Substitutions in a minibinder against a Deinococcus 2'-5' RNA ligase

The target was the 2'-5' RNA ligase of Deinococcus.

Target sequence: MTLYSVVAWPTAELGAWLRELQRRLGVSSYGDPHLNLRVPFDYAGDPKTLICEVRKILESQPPFQVEFLRWRHFPHVFFMEYTLSPALEEVHRRLIKVPGAPAGRYDGEHFIPHLSLAIGVCDWAEDALWRELEHLRPPQVRFEVRAASLTREGGGELQEIHTFPLGTRLPLEAQP

Starting binder sequence: EKITLKQLSQLMEELKKAPKEEKKKHAEKLIELAKEFFDRHRDIFSEEDFEKMVKEVNAEVKQ

Structure prediction before any mutation:
């Protein structure tokens, strides 16, 4: 089984800020900073088929705003939580219905839109990191998702398989 | 090259899994590397945080 995900990339400014924050704190996560639209899922089928199914969803989705809500701390993990807006919830709902890619325990009603800053953090460091992060505001609280990528996990890295522009395939009933 | 917090966390797990007769050696290496990390990140981690780490490491050796 190969683990895929569907992600939105932060703006260049927010991405650079996150990478510098990771460097300053001495932490890391999986690959470059990203916001999950669908968390990692198994898919055993033809990658071309997966690309086509994801394209249908993403290219018919109008671009939408995402908004930073708060930092979260779970054991060994720190992430930026984002608001589950109607647009984000809808695109997520459609993404988890892709044939051959069944929803997992972190999908649907348990989905927390997030951007991971740090994983695998030891116990003794968690209080210090939380003190640094809990009131820290990003340089951009909101950004627009205009494109999203299908990615594949391997060896702690996130490989970008295909990137889809949002809003390029309008519904027929919406055209004059 | 420069040790990260993630690598220190991995070393702590290795210490927990090490045979009892090897724990002291693992702990000494971990503390040495952690000191280098804390020296680089004193704006974030206090001396109290370092002492907490050392205490947790020493407790693991004593069990």
């Amino acid at each position: 089984m190969t683990l895929y995900s569907v992600v939105a990339w932060p703006t260049a400014e927010l991405g650079a800020w996150l990478r510098e924050l990771q460097r300053r704190l001495g932490v890391s996560s999986y690959g470059d900073p990203h916001l999950n639209l669908r968390v990692p899922f198994d898919y055993a089928g033809d990658p071309k088929t997966l690309i086509c199914e994801v394209r249908k969803i993403l290219e018919s989705q109008p671009p939408f705003q995402v908004e930073f809500l708060r930092w979260r701390h779970f054991p060994h993990v720190f992430f930026m939580e984002y608001t589950l807006s109607p647009a984000l919830e809808e695109v997520h709902r459609r993404l988890i219905k892709v044939p051959g890619a069944p929803a997992g325990r972190y999908d649907g009603e348990h989905f927390i839109p997030h951007l991971s800053l740090a994983i695998g953090v030891c116990d003794w460091a968690e209080d210090a990191l939380w003190r640094e992060l809990e009131h820290l505001r990003p340089p951009q609280v909101r950004f627009e998702v205009r494109a999203a990528s299908l990615t594949r996990e391997g060896g702690g890295e996130l490989q970008e398989i295909h990137t889809f522009p949002l809003g390029t395939r309008l519904p027929l009933e919406a055209q004059p | 090259e420069k040790i990260t917090l993630k690598q220190l966390s991995q070393l702590m797990e290795e210490l927990k899994k090490a045979p009892k007769e090897e724990k002291k050696k693992h702990a000494e290496k971990l503390i040495e590397l952690a000191k280098e990390f804390f020296d680089r990140h004193r704006d974030i981690f206090s001396e109290e945080d370092f002492e907490k780490m050392v205490k947790e490491v020493n407790a693991e050796v004593k069990q």

All structures and outcomes described here were predicted by computation, and none was measured in the laboratory.

Round 1. Isoleucine in place of Phe38, in the binder's second helix, was predicted to strengthen binding. Both side chains lay against the target's Trp124, but with isoleucine the binder's Phe37 and Phe45 reached that tryptophan too, and its Ile44 met the target's Ala128. The smaller residue probably let its neighbors close around the indole ring. This variant became the working design.

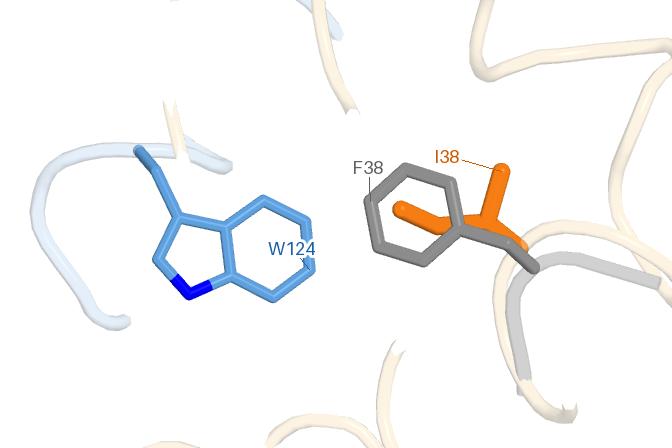
Isoleucine in place of Phe38 beside the target's Trp124, with the old side chain gray, the new one orange and the target blue. These views use one predicted model apiece and draw its polar contacts as dashes; the description keeps to bonds found in a majority of the models.

Round 2. Glutamine in place of Lys24 and valine in place of Ile44 together were predicted to strengthen binding greatly. Binder position 24, in the second helix, had no lasting target contact before or after. Loop residue 44 stayed against the target's Leu25 and exchanged Ala128 for Glu132, while the binder's Leu5 lost touch with Val27 and Leu129. These shifts did not readily explain the gain, and neither substitution could be credited alone. Both were carried forward.

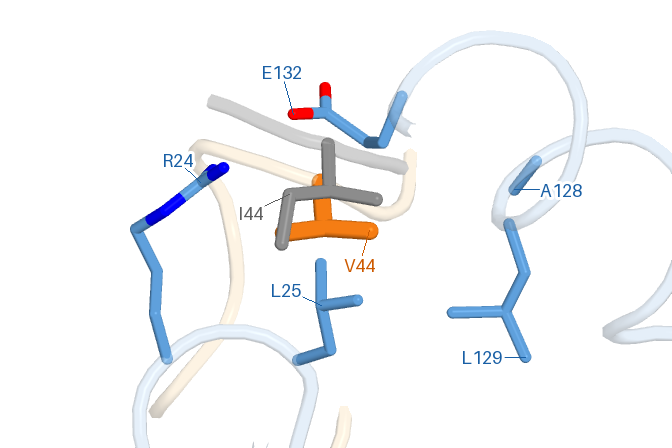
Valine in place of Ile44, with the target's Leu25, Ala128 and Glu132.

Round 3. With arginine in place of Phe37, the binder was predicted to bind far worse, and could not be placed reliably on the target. The phenyl ring had extended from the second helix to the target's Gly26 and Trp124, a site probably ill suited to a flexible, charged side chain.

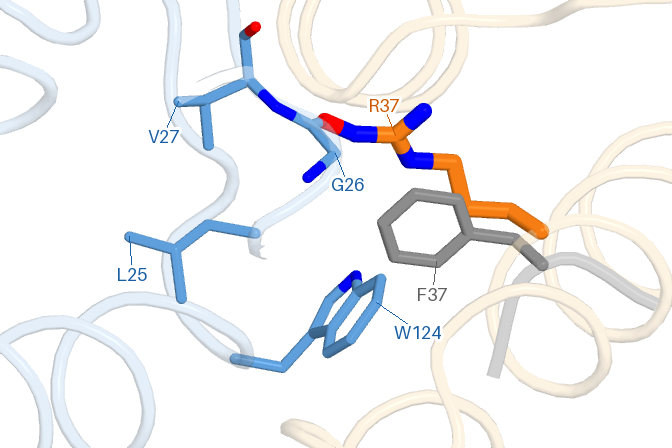
Arginine in place of Phe37, with the target's Gly26 and Trp124.

Round 4. Tyrosine in place of Thr4, isoleucine in place of Leu5, isoleucine in place of Phe45 and lysine in place of Met53 were jointly predicted to weaken binding severely. No dependable binding geometry emerged. Thr4 had only grazed the target's Gly26, but the other three had all touched its Trp124, so the set may have disrupted that nonpolar cluster from several sides.

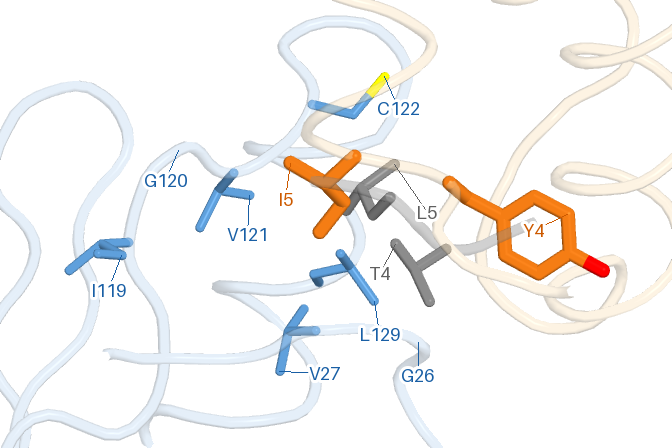
Isoleucine in place of Leu5 and tyrosine in place of Thr4, near the target's Gly26, Val27 and Cys122.

Round 5. A variant with leucine in place of each of Lys6, Ile38 and Glu56, and tryptophan in place of Phe45, was predicted to bind much worse. Its position on the target was uncertain. Ile38, Phe45 and Glu56 had all bordered the target's Trp124. A bulky indole at binder position 45 might have crowded this site, but no single cause could be separated out.

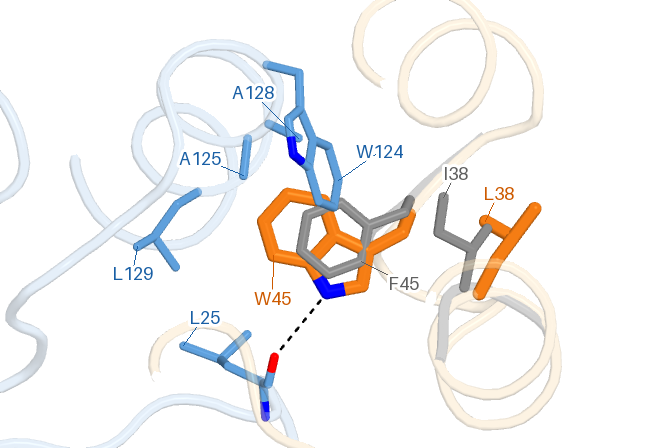
Tryptophan in place of Phe45 and leucine in place of Ile38, with the target's Trp124, Ala128 and Leu129.

Round 6. Methionine in place of Ile38 was predicted to weaken binding. It still touched the target's Trp124, but the binder's Phe37 and Phe45 lost the contacts with that ring gained in round 1, and Phe45 also left Leu129. Compact, branched isoleucine apparently organized its neighbors better than either methionine or phenylalanine, and it was retained.

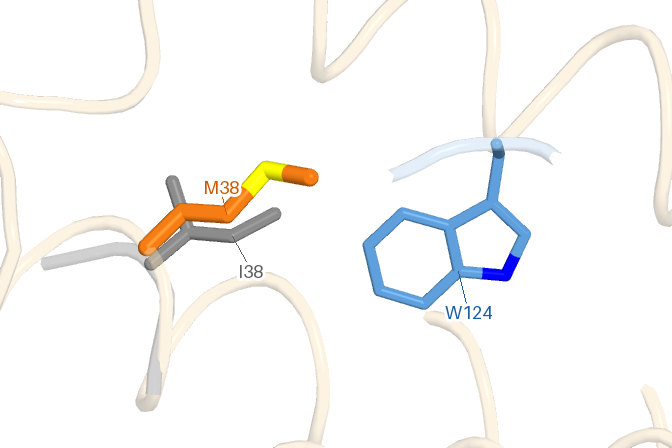
Methionine in place of Ile38, beside the target's Trp124.

Round 7. Glutamate in place of Leu5, in the first helix, was predicted to weaken binding sharply. The main-chain hydrogen bond to the target's Gly26 survived, as did contact with Ala125. The new side chain met Val121 and Cys122 and hydrogen-bonded to the latter's backbone, but did not reach Trp124. That bond probably could not repay the lost packing and the cost of drawing a carboxylate out of water.

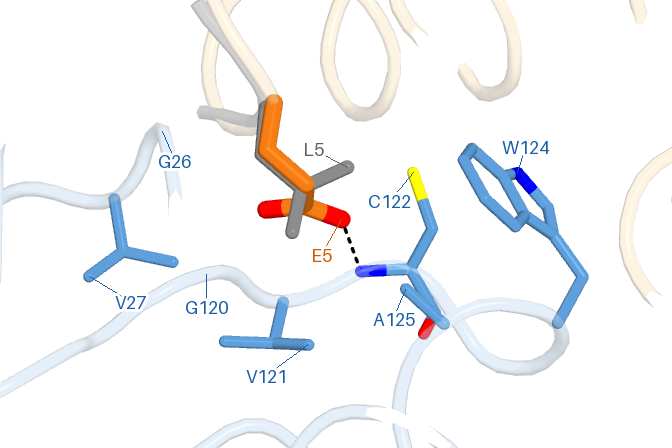
Glutamate in place of Leu5, with the target's Gly26, Val121, Cys122 and Trp124.

Round 8. Leucine in place of Phe37 gave a design predicted to bind far worse. Whereas phenylalanine had spanned the target's Gly26 and Trp124, leucine made no persistent contact, and the binder's Phe45 slipped off Leu129. Taken with round 3, this suggested that the site needed the reach and flat face of a ring as well as nonpolar character.

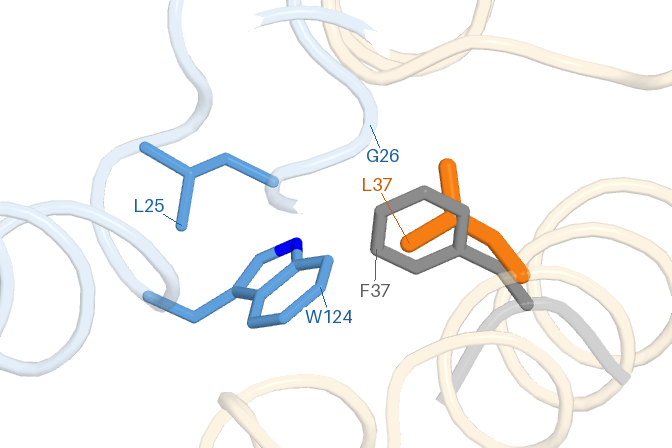
Leucine in place of Phe37, with the target's Leu25, Gly26 and Trp124.

Round 9. Alanine in place of Glu56, in the third helix, was predicted to weaken binding. Glutamate had sat near the like charge of the target's Asp123 while resting against Trp124, and alanine engaged neither. Removing an apparent repulsion was therefore not enough to help, and Glu56 stayed.

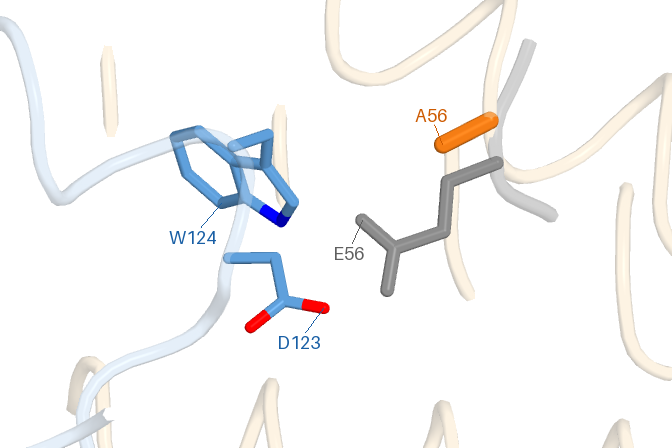
Alanine in place of Glu56, near the target's Asp123 and Trp124.

Round 10. With arginine in place of the loop residue His41, the design was predicted to bind worse. Arginine preserved the hydrogen bond to the backbone of the target's Arg24 but gave up histidine's contact with Gly26. The binder's Phe37 also left Gly26, and Phe45 left Leu129, although Glu56 now touched Asp123. The compact imidazole seemed to fit this edge more closely.

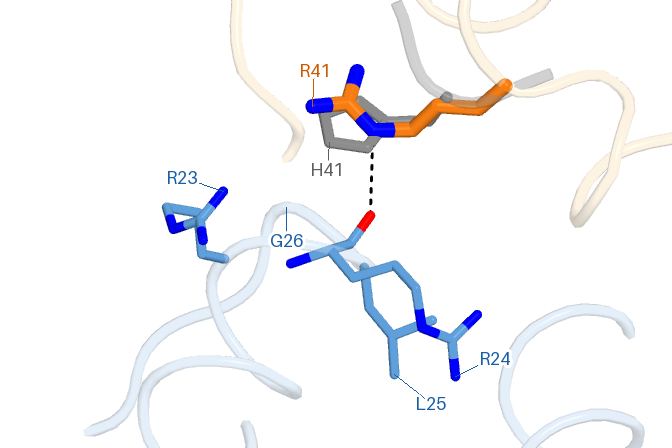
Arginine in place of His41, with the target's Arg24, Leu25 and Gly26.

Round 11. Tyrosine in place of Lys6, in the first helix, was predicted to strengthen binding. Lysine had merely brushed the target's Ser28, Ile119 and Gly120, whereas tyrosine settled against Ile119 and Gly120. Glycine leaves the backbone accessible to a flat ring, which plausibly extended the interface here. The working design took on Tyr6.

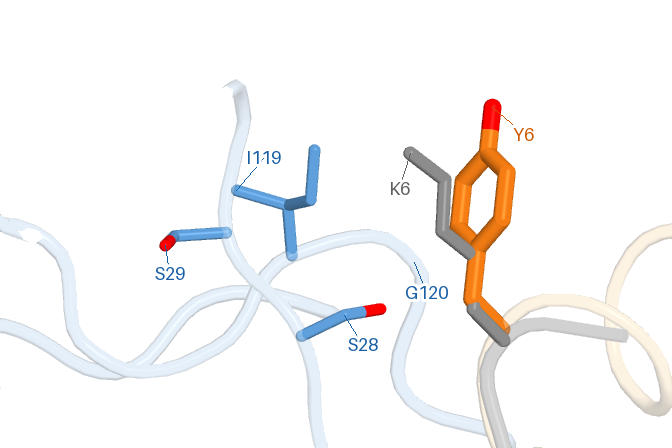
Tyrosine in place of Lys6, with the target's Ser28, Ile119 and Gly120.

Round 12. Threonine in place of Glu56 was predicted to weaken binding. Like alanine, it removed the charge near the target's Asp123 and formed no stable contact, and the binder's Leu5 lost Val121. Glutamate was no longer resting on Trp124 in this working design, so the contacts did not clearly explain its advantage.

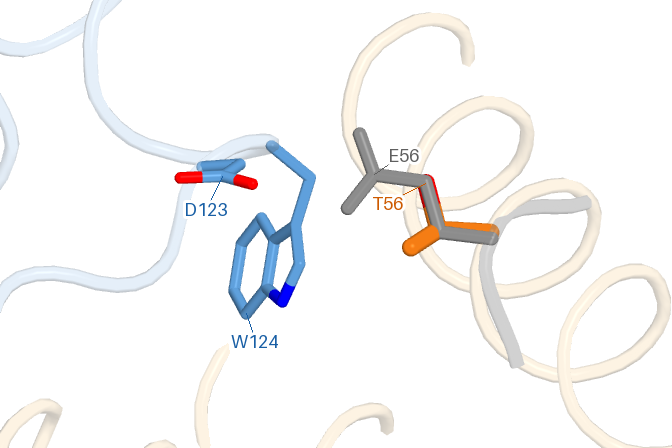
Threonine in place of Glu56, near the target's Asp123 and Trp124.

Round 13. Isoleucine in place of Phe45, this time alone, was predicted to weaken binding greatly. From its loop, phenylalanine had covered Trp124, Ala125, Ala128 and Leu129 along a target helix, and isoleucine kept only Trp124. The binder's Leu5 shifted from Val121 and Cys122 to Leu129, and its Asp43 lost a salt bridge to the target's Arg24. The shorter side chain was probably unable to fill this broad nonpolar patch.

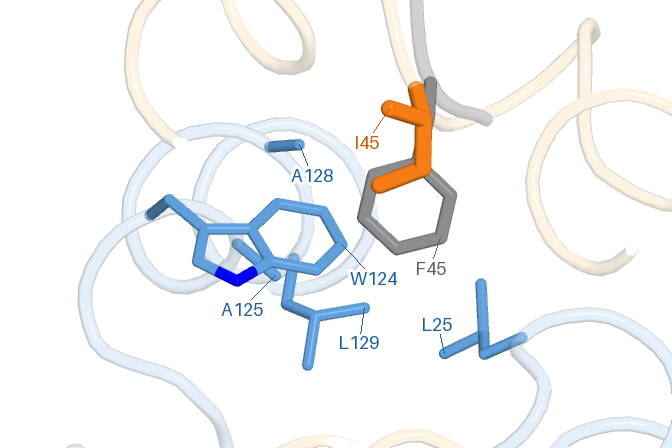
Isoleucine in place of Phe45, with the target's Trp124, Ala125, Ala128 and Leu129.

Round 14. Tyrosine in place of Thr4, lysine in place of His41, aspartate in place of Val44 and asparagine in place of Glu56 produced a variant predicted to bind much worse. No trustworthy arrangement of the complex was found. Aspartate put a negative charge where valine had touched the target's Leu25 and acidic Glu132, a plausible liability, though any of the substitutions could have contributed.

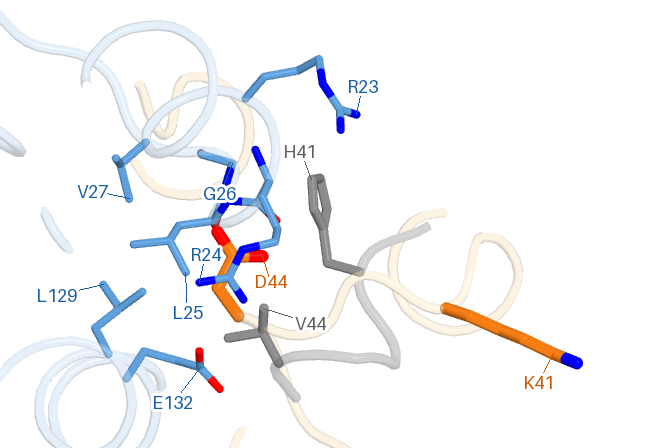
Aspartate in place of Val44 and lysine in place of His41, laid onto the earlier design's pose near the target's Arg24, Leu25 and Glu132.

Round 15. Histidine in place of the loop residue Asp43 left predicted binding about the same. The salt bridge to the target's Arg24 gave way to packing against that residue and a hydrogen bond to its backbone. The binder's His41 lost its own bond to that backbone but touched Gly26, and Val44 reached Ala128. Gains and losses apparently balanced, and the working design kept Asp43.

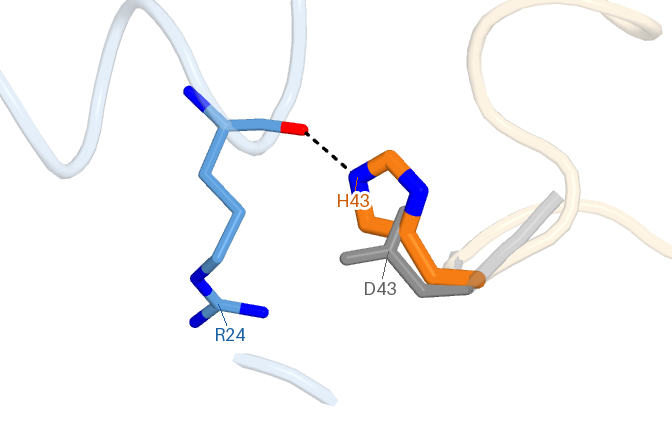
Histidine in place of Asp43, beside the target's Arg24.

Round 16. Phenylalanine in place of Tyr6, isoleucine in place of Phe37, glutamine in place of His41 and leucine in place of Phe45 were together predicted to weaken binding severely. The model could not settle on a bound position. The loss of rings at binder positions 37 and 45, both against the target's Trp124, was a likely cause given rounds 8 and 13. The other substitutions could not be judged separately.

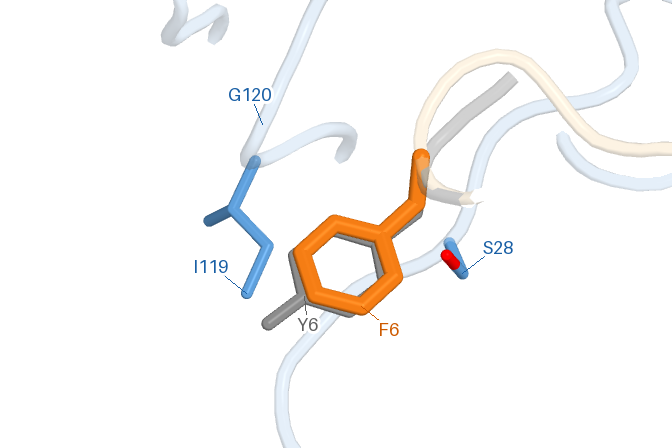
Phenylalanine in place of Tyr6, laid onto the earlier design's pose near the target's Ser28, Ile119 and Gly120.

Round 17. With tryptophan in place of Met53, in the third helix, the binder was predicted to bind far worse. The indole kept methionine's contact with the target's Trp124 and added Cys122, and the binder's Asp49 also met Trp124. However, the binder's Leu5 lost Val121 and Cys122, and its Ser9 lost a hydrogen bond to the backbone of Gly120. The larger side chain may have wedged the first helix away from this target loop.

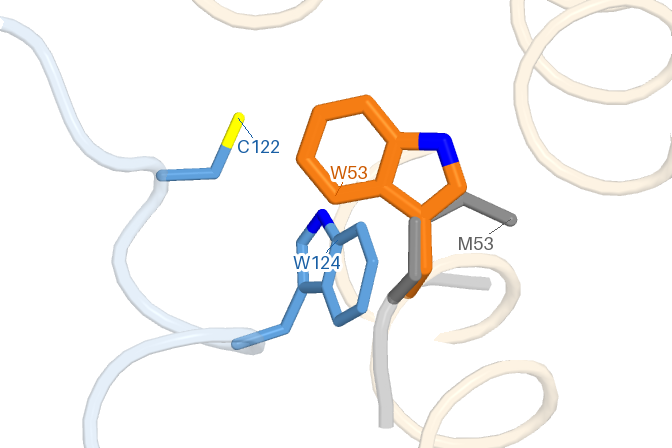
Tryptophan in place of Met53, with the target's Cys122 and Trp124.

Round 18. Aspartate in place of Gln7, asparagine in place of Ser9, valine in place of Ala34 and tyrosine in place of Phe45 were together predicted to strengthen binding. Binder position 7 remained out of steady contact. Asn9 replaced serine's hydrogen bond to the target's Gly120 with packing against Gly120 and Cys122, and Val34 reached Trp124 from the second helix, which alanine had not done. Tyr45 left Trp124 but kept Ala125, Ala128 and Leu129, while touching Leu25 and hydrogen-bonding to its backbone. The binder's Thr4 also settled against Gly26 and Val27, and Leu5 regained Val27. All four substitutions were kept, although their separate contributions were unknown.

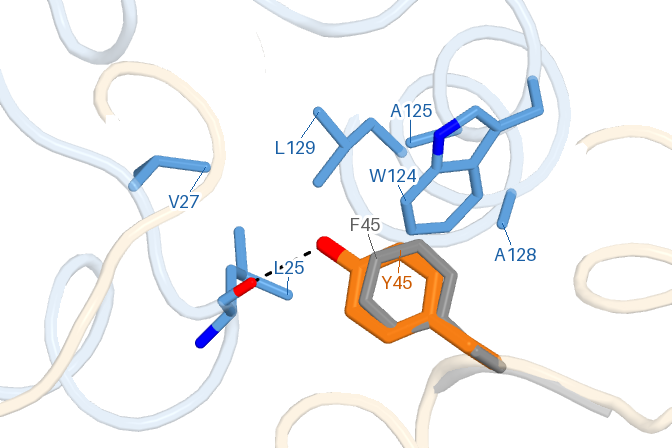
Tyrosine in place of Phe45, with the target's Leu25, Ala125, Ala128 and Leu129.

The design from round 18 was the best overall, combining the substitutions of rounds 1, 2, 11 and 18. It was predicted to bind far better than the starting design, and its interface was modelled with confidence.

Final binder sequence: EKITLYDLNQLMEELKKAPKEEKQKHAEKLIELVKEFIDRHRDVYSEEDFEKMVKEVNAEVKQ

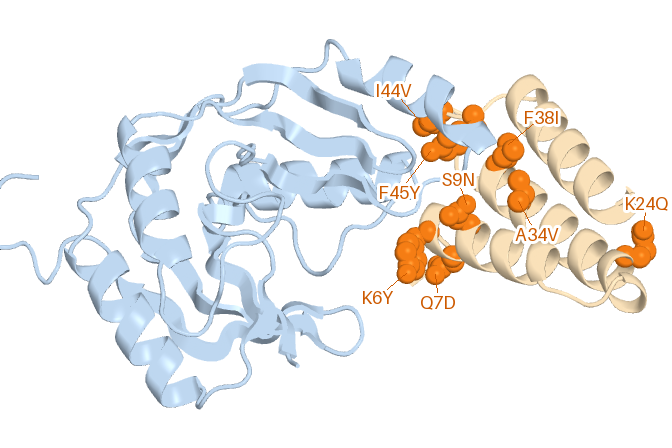
The final complex, with the target pale blue, the binder pale orange and the side chains that differ from the start as orange spheres.

The predictions favored a binder that enclosed the target's Trp124 in well-fitted nonpolar side chains: leucine at position 5, phenylalanine at 37, isoleucine at 38 and methionine at 53, joined by valine at 34 in the last set of substitutions. Binder position 45 did best with phenylalanine or tyrosine over the target's Ala125, Ala128 and Leu129. At the edges, the favored binder residues were Tyr6 against the target's Ile119 and Gly120, His41 at the backbone of Arg24, and Val44 beside Leu25. The binder's Leu5 held a main-chain hydrogen bond to Gly26, and its Lys52 a salt bridge to Asp127.

The predictions disfavored glutamate at binder position 5, arginine at 37 or 41, aliphatic replacements for the rings at 37 and 45, tryptophan at 53, and shortening Glu56 despite its nearby like charge. Position 43 tolerated either aspartate or histidine. Overall, they favored side chains that added contact without displacing their neighbors from the target.